Designing an antibody against a Motilimonas gp16 family protein

The site on this gp16 family protein from Motilimonas poses a mixed chemical problem. Its helices and loops set oily side chains among glutamines, acids and backbone groups, so a binder must cover the former without stranding the latter away from hydrogen-bond partners. All structures and binding effects here are computed, not measured.

Target: MTTAHRKSLITRIHIAKAQLKLDDDIYQAILASATKGKTSCSTMSLPELMAVMAAFEQRGFKTQKPTRKPANKTKAVRAPELAKINAIWRTMHQQGFVRDGSERALTAYSKRITGIAQLTWLQSNQASRVLESLKKWHTREMVKQLGEQPKNSQGKTPSYATICDIFQQAQGEQP

Starting antibody Fv, numbered sequentially along each chain: VH: EVQLQQSGPVLVKPGASVKISCKASGYTFTFLAMHWVRQSNGKSLEWIGRILPQDGKTSYKHNFKDKASLTVDKSSSTAYMELHSLTSEDSAVYYCARVATPYWGQGTTLTVSS VL: QAVVTQESALTTSPGETVTLTCRSSTGAITSKNLANWVQEKPDHLFTGLIAGTELRMPGVPARFSGSLIGDKAALTITGAQTEDEAIYFCALFYNGVWVFGGGTKLTVL

Folding the sequences together gives this model.
């Protein structure tokens, strides 16, 4: 029974609170009921933490393998990848390809690709998967409207940036 | 498969108005601008204006602002250009076009003759 | 007001390489201007050749290519054929307005 196991359980309990959208009063009542009056995870034994987790599971928390957050030197995702994902989502919404431009809808799309509930929890490789999936989707929609895909002088497909510029011009916008 | 089908040739007297149609197919009509261009005998192409079918917003070249009126019918994927107060100098072939990824209609010949 | 200038006429022979140019009065043409090239054949038949300065439209023969050369947009026909005899227009987009060049009459003898 290690300190790492205690930390893992405490993290999962906090995820359960957020997932179930519990008010602080309800959350503390559940903790107290499962542990004979304790309202903070910091003072609980390992059996007490396990009893709290069981109580949350009884209330509809479904255990999934959590994406491990980097504990040490690594970041989960870099700000440039997230910025690009958000920019493409907003552009697709402005162009009429995405009906719901909200962050909630983008988070749902990302979850369908990666299984990860929050954009900020994505690791760099997962953020890259979302970004490439989004570029492919956006390209398919633009090409549907432009007709057959134009080719460069070498007979190759143009870059995503080039297709975006052509599509904006075709919409009557300045590139 | 993109096609722009224009209405047929028109012969009118000076002072009349005419309405030229352009039916689009092979893409989602509301997503892209429709442009109008004319070519007079032996002259270069003149851009007249464009319409955004989604909301009907128009932009015109300065010298066509009082000459042309652009509209759309979204339900039939058809763009229209109405030309007003016609003179013999308006005799030309008129085209609808997507110019950024260029697909052109077959042209509508307008003859203004007394 | 932007003015787009093209050669008025060029003569070439079958099998030769010919380059048509397109110059803007407002300054250098860059990749952001997204120059278009269109071909006019007899009876007012217009065919789009080049989009986005260098992208060949579907069905256009590989002998046609678009590029930037110095400050100008260019259309190059590598190995001209007699059916390439036509008028060629370039078009540039400026502040919500499309501006066409005067057209180049290409003769293939």

The starting design is the running best for the first variant, heavy-chain Y103W + light-chain P58R. Tyr103 grazes target Glu148, and Pro58 rests against it. Predicted affinity decreases. Arg58 hydrogen-bonds to target Gly147 and Glu148, but Trp103 finds no lasting contact, heavy-chain Arg98 loses its bond to target Leu146, and heavy-chain Ala100 leaves target Gln169 and Ala170. Those losses probably outweigh the gains.

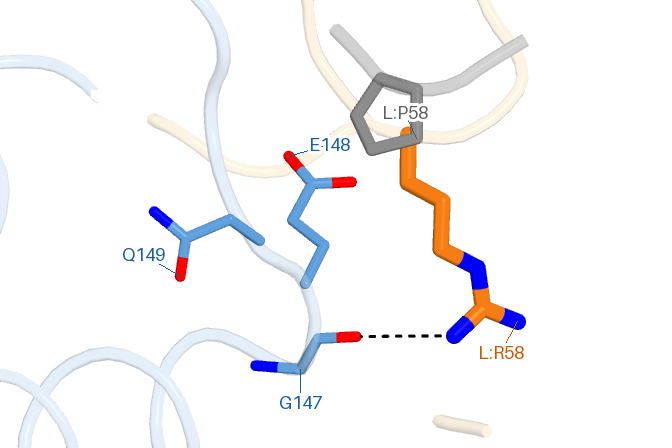
Light-chain P58R, old side chain gray and new orange, with target Gly147, Glu148 and Gln149 in blue. Dashes in these pictures mark polar contacts in a single prediction; a bond that most other predictions lack is treated as absent in the text.

Next comes heavy-chain T28I + L32P + R98E with light-chain L55F. On the target, Thr28 hydrogen-bonds to Gln145, Leu32 touches Phe167 and Ala170, Arg98 bonds to the Leu146 backbone, and Leu55 covers Ile166 and the loop around Pro150. This is a far poorer predicted binder. It cannot be placed reliably, though lost hydrogen bonds and a proline-constrained loop are plausible causes.

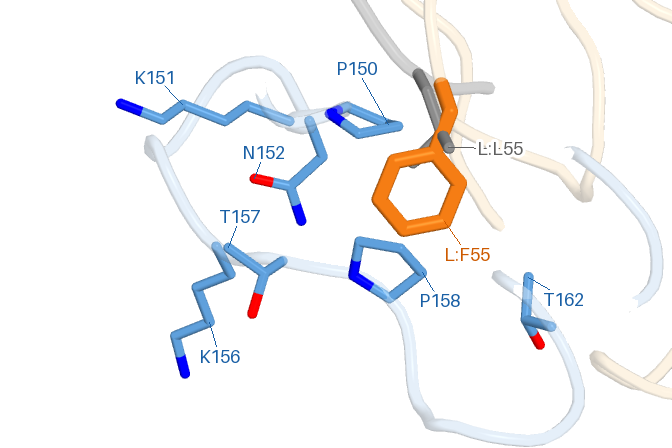
Light-chain L55F with target Pro150, Lys151, Asn152 and Pro158.

Heavy-chain G26N + Y27P + L32F with light-chain L34Y changes Leu32 alongside Gly26 and Tyr27, which have little or no target contact. Leu34 lies against target Asp165, Gln169 and Pro175. Predicted affinity decreases sharply, and no dependable complex emerges. The aromatic rings may crowd spaces that fit leucine.

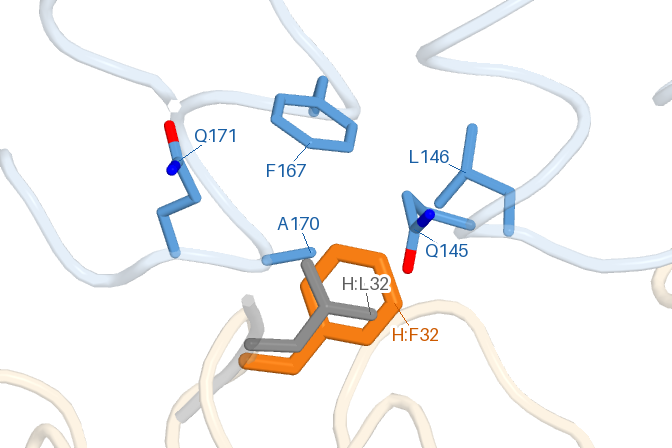
Heavy-chain L32F with target Leu146, Phe167 and Ala170.

Another variant combines heavy-chain A33Y with light-chain G52L + L55M + G96N. Ala33 shares a backbone hydrogen bond with target Ala170, Leu55 covers the target's Pro150 loop, and the glycines skim target Ile166 and Gln174. It comes out far behind in the prediction. Its placement is uncertain, but enlarging several tiny residues may leave too little room.

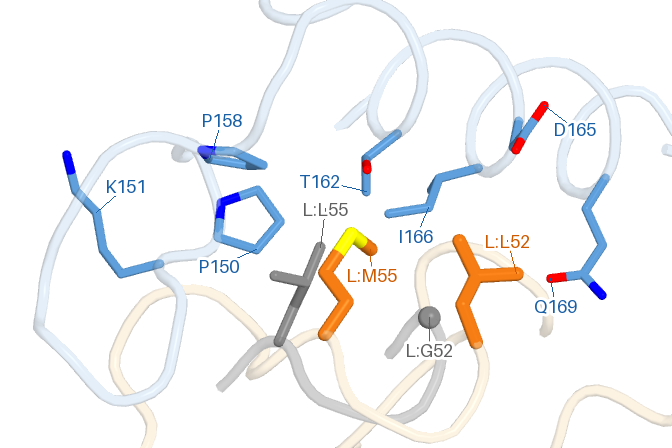
Light-chain G52L + L55M, overlaid on the earlier design's pose, with target Pro150 and Ile166.

Heavy-chain G26R + light-chain L55K puts positive charges at the noncontacting Gly26 and at Leu55, beside target Pro150 and Ile166. Predicted affinity decreases greatly. The binding geometry is unresolved, but a charge on that nonpolar patch would probably be costly.

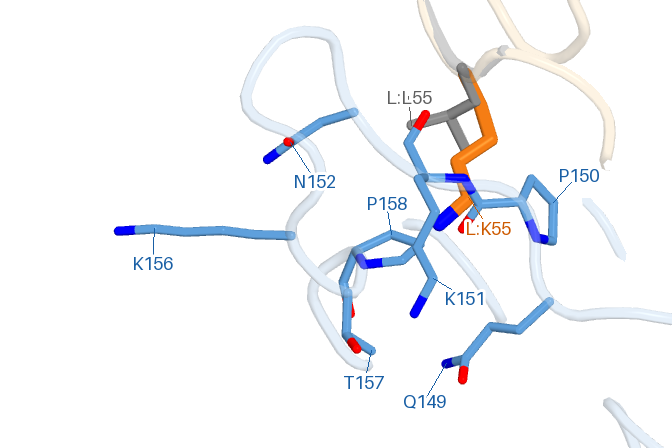
Light-chain L55K, overlaid on the earlier design's pose, with target Pro150, Lys151 and Pro158.

In heavy-chain Y27P + F31G + R98L with light-chain R56T, the outgoing rings border target Gln145, with Phe31 also touching target Phe97. Arg98 bonds to target Leu146, and Arg56 pairs backbones with target Lys151. The result is a poorer predicted binder with no trustworthy placement. Losing the Phe31 ring or the Arg98 bond could contribute.

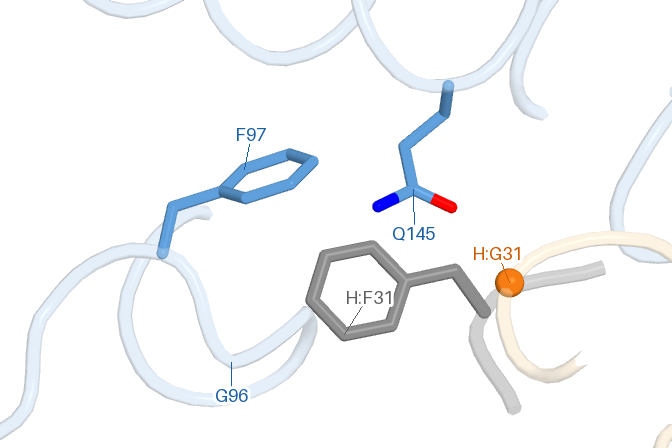
Heavy-chain F31G with target Gly96, Phe97 and Gln145.

Heavy-chain A33T + light-chain K32I alters the backbone partner of target Ala170 and the lysine salt-bridged to target Asp165. Predicted affinity is about unchanged, so the running best stays. Thr33 keeps the backbone bond, adds another bond to Ala170 and touches target Gln171, while heavy-chain Arg98 and Thr101 engage target Glu148. These gains may offset the lost bridge.

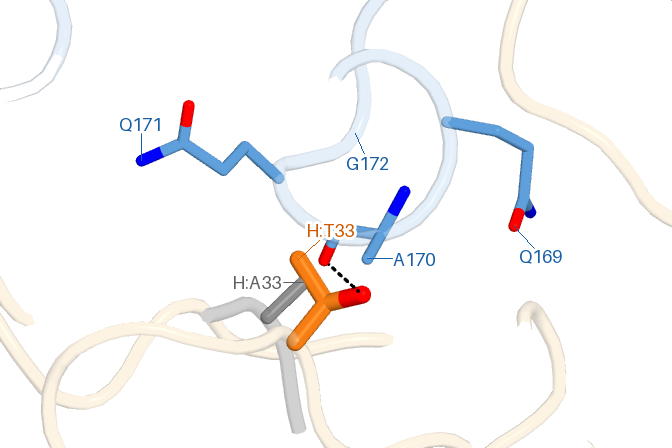
Heavy-chain A33T with target Ala170 and Gln171.

Heavy-chain L32W + R98F + A100S + Y103V replaces residues that meet target Phe167, Leu146, Gln169 and, faintly, Glu148, respectively. The prediction puts it far behind. No reliable structure shows why, though tryptophan may be too bulky and phenylalanine cannot supply arginine's hydrogen bond.

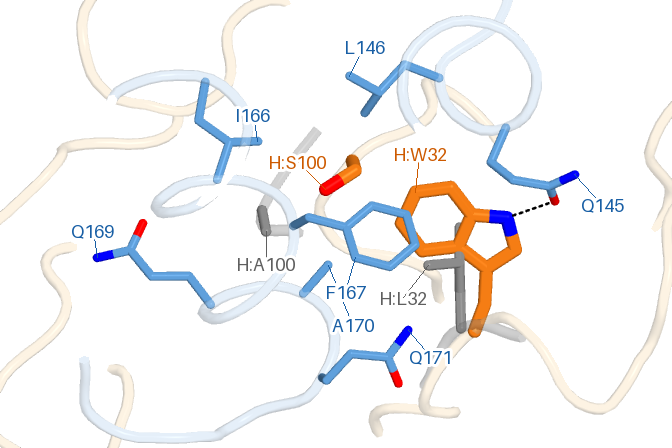
Heavy-chain L32W + A100S with target Leu146, Phe167, Gln169 and Ala170.

Light-chain L55F + R56Y changes neighbors along the target's Pro150 loop, where Arg56 offers only its backbone bond to Lys151. Predicted affinity increases, and both substitutions enter the running best. Tyr56 keeps that bond and lies against target Lys151, Asn152 and Ser153, while Phe55 concentrates on target Pro150 and Ile166. The tyrosine's broad face may help by covering more of the loop.

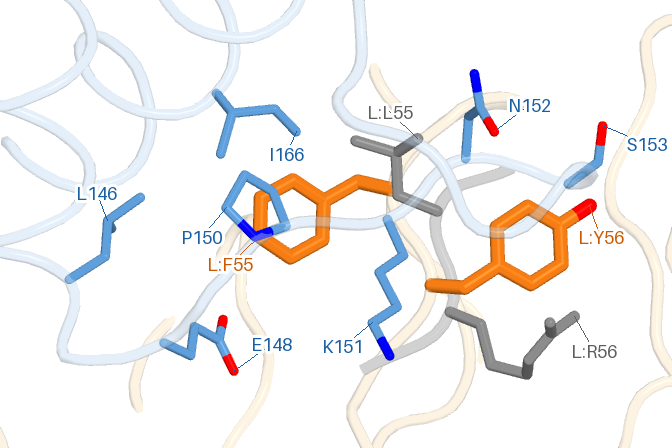
Light-chain L55F + R56Y with target Pro150 through Ser153 and Ile166.

On this background comes heavy-chain R50G + A100F with light-chain L34T + Y56H. Arg50 bonds to the target's Gly172 backbone, Ala100 and Leu34 meet its helix around Gln169, and Tyr56 covers its loop. The variant comes out roughly level in the prediction and is not kept. Phe100 reaches target Leu146, Pro150 and Ile166, Thr34 bonds to Gln169, and His56 retains the backbone pairing. Losing the Arg50 bond and some leucine packing may cancel the gains.

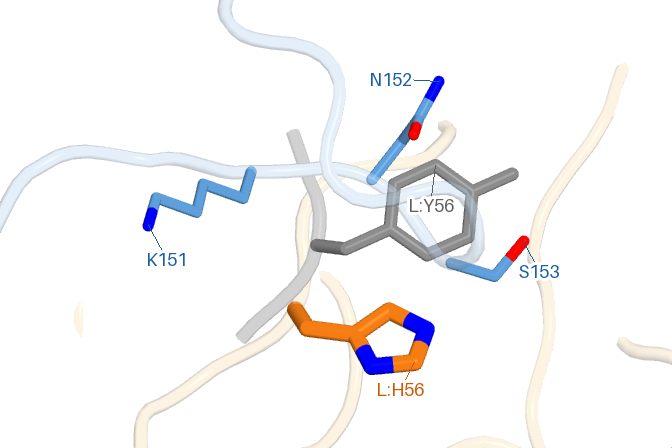
Light-chain Y56H with target Lys151, Asn152 and Ser153.

Heavy-chain Y27F + Y103M is paired with light-chain N36Q + P58E. Tyr103 now hydrogen-bonds to target Glu148, which Pro58 also touches, while Tyr27 and Asn36 only brush the target. Predicted affinity decreases. Phe27 settles against target Leu146, but Met103 and Glu58 hold no contact. Removing Glu148's partners and putting another acid nearby is a likely explanation.

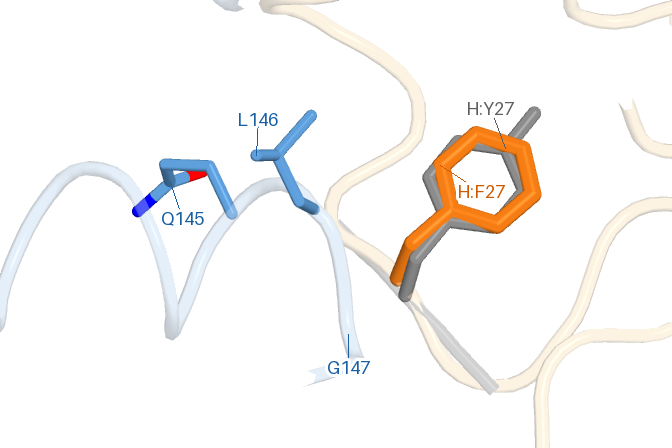
Heavy-chain Y27F with target Gln145, Leu146 and Gly147.

Light-chain F55L + F93R restores leucine beside target Pro150 and Ile166 and replaces a ring that skims target Gln169 and Gln174. This is a much poorer predicted binder. Leu55 keeps the same partners and Arg93 bonds to Gln169, but light-chain Lys32 and Leu34 release target Asp165, and Leu34 also leaves Ile166. The arginine may disturb how the light chain sits on this helix.

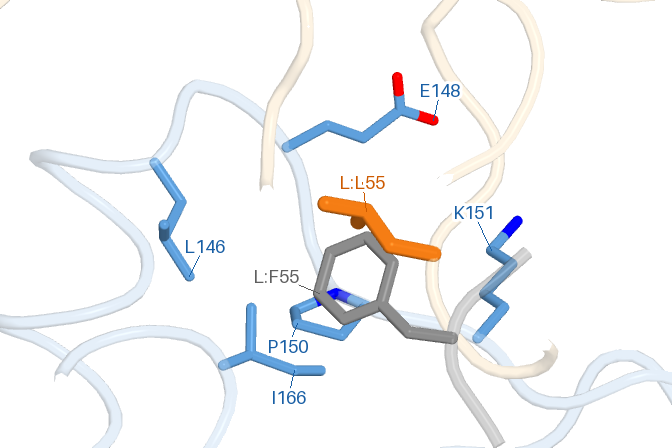
Light-chain F55L with target Pro150 and Ile166.

Heavy-chain F31G + L32S shrinks Phe31, which lies on target Phe97 and Gln145, and Leu32, which meets target Leu146, Phe167 and Ala170. It comes out behind in the prediction. Both replacements hardly reach the target, and heavy-chain Thr28 loses its bond to Gln145. The small residues probably leave nonpolar surface uncovered.

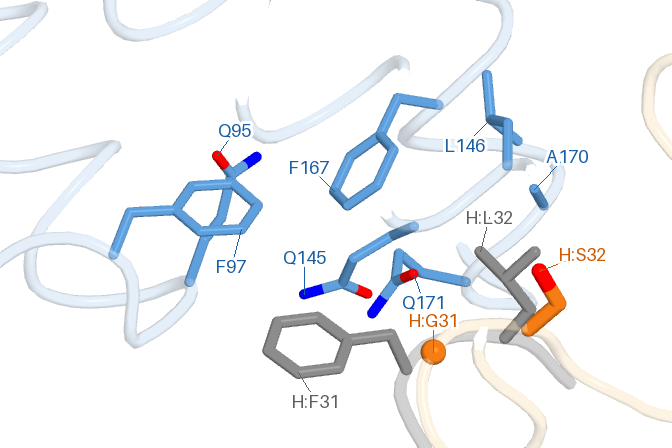
Heavy-chain F31G + L32S with target Phe97, Gln145, Leu146 and Phe167.

Heavy-chain A33V + light-chain W98F revisits the backbone partner of target Ala170 and trims a tryptophan that now lacks stable target contact. Predicted affinity increases, making this the running best. Val33 keeps the backbone bond and touches target Gln171, heavy-chain Thr101 engages target Glu148, and Phe98 stays out of contact. Like threonine, valine seems to fit here, though either substitution could supply the benefit.

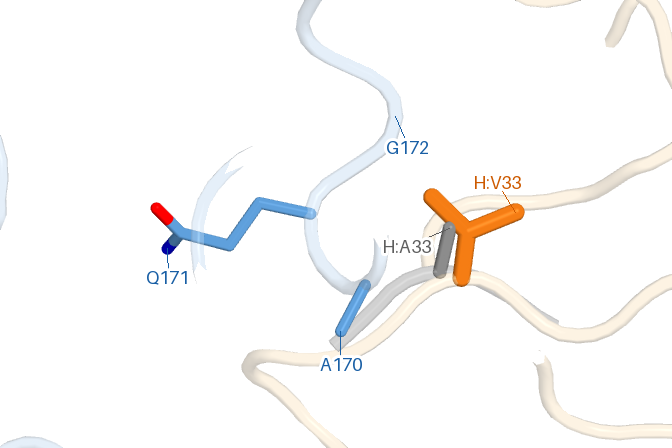
Heavy-chain A33V with target Ala170, Gln171 and Gly172.

Heavy-chain F31M then joins light-chain F55M + N95S + V97A. On the target, Phe31 touches Gln145, Phe55 covers Pro150 and Ile166, and the Asn95 backbone bonds to Gln174, while Val97 has no steady partner. The variant comes out ahead in the prediction and is kept. The methionines preserve the rings' contacts, Ser95 loses the bond, and the backbones of light-chain Asn33 and Leu34 gain bonds to target Gln169. Flexible side chains may let the loops settle, but no single substitution can be credited.

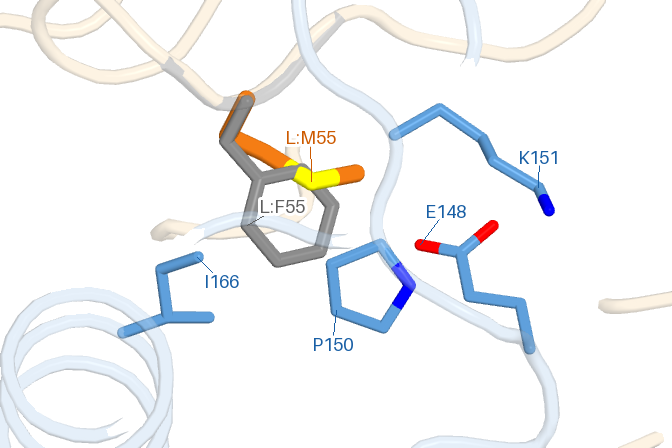
Light-chain F55M with target Pro150 and Ile166.

The best design overall carries heavy-chain F31M + A33V and light-chain L55M + R56Y + N95S + V97A + W98F. It is a far better predicted binder than the start, with a confidently modelled interface.

Its sequence: VH: EVQLQQSGPVLVKPGASVKISCKASGYTFTMLVMHWVRQSNGKSLEWIGRILPQDGKTSYKHNFKDKASLTVDKSSSTAYMELHSLTSEDSAVYYCARVATPYWGQGTTLTVSS VL: QAVVTQESALTTSPGETVTLTCRSSTGAITSKNLANWVQEKPDHLFTGLIAGTEMYMPGVPARFSGSLIGDKAALTITGAQTEDEAIYFCALFYSGAFVFGGGTKLTVL

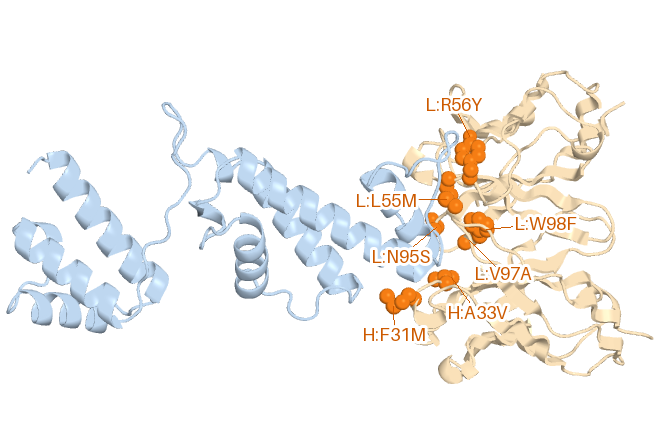
The final complex, target pale blue and binder pale orange, with side chains that differ from the start as orange spheres.

Because substitutions always come in groups, the preferences at each position are inferences. On the heavy chain, the predictions favor Leu32 against target Leu146, Phe167 and Ala170, flanked by a sizable nonpolar residue at 31 and a small branched one at 33. They also favor polar partners for the target's Gln145 and Glu148, supplied by heavy-chain Thr28, Arg98 and Tyr103.

On the light chain, they favor a nonpolar residue at 55 over target Pro150 and Ile166, and tyrosine at 56, backbone-paired with target Lys151. Light-chain Lys32 and Leu34 hold the target helix from Asp165 to Gln169, though both can change in variants that gain contacts elsewhere.

Every variant that replaces heavy-chain Leu32, Arg98 or Tyr103 falls behind in the prediction. The predictions also discourage glycine at heavy-chain 31, positive charge at light-chain 55 or 93, and enlarging several small interface residues at once.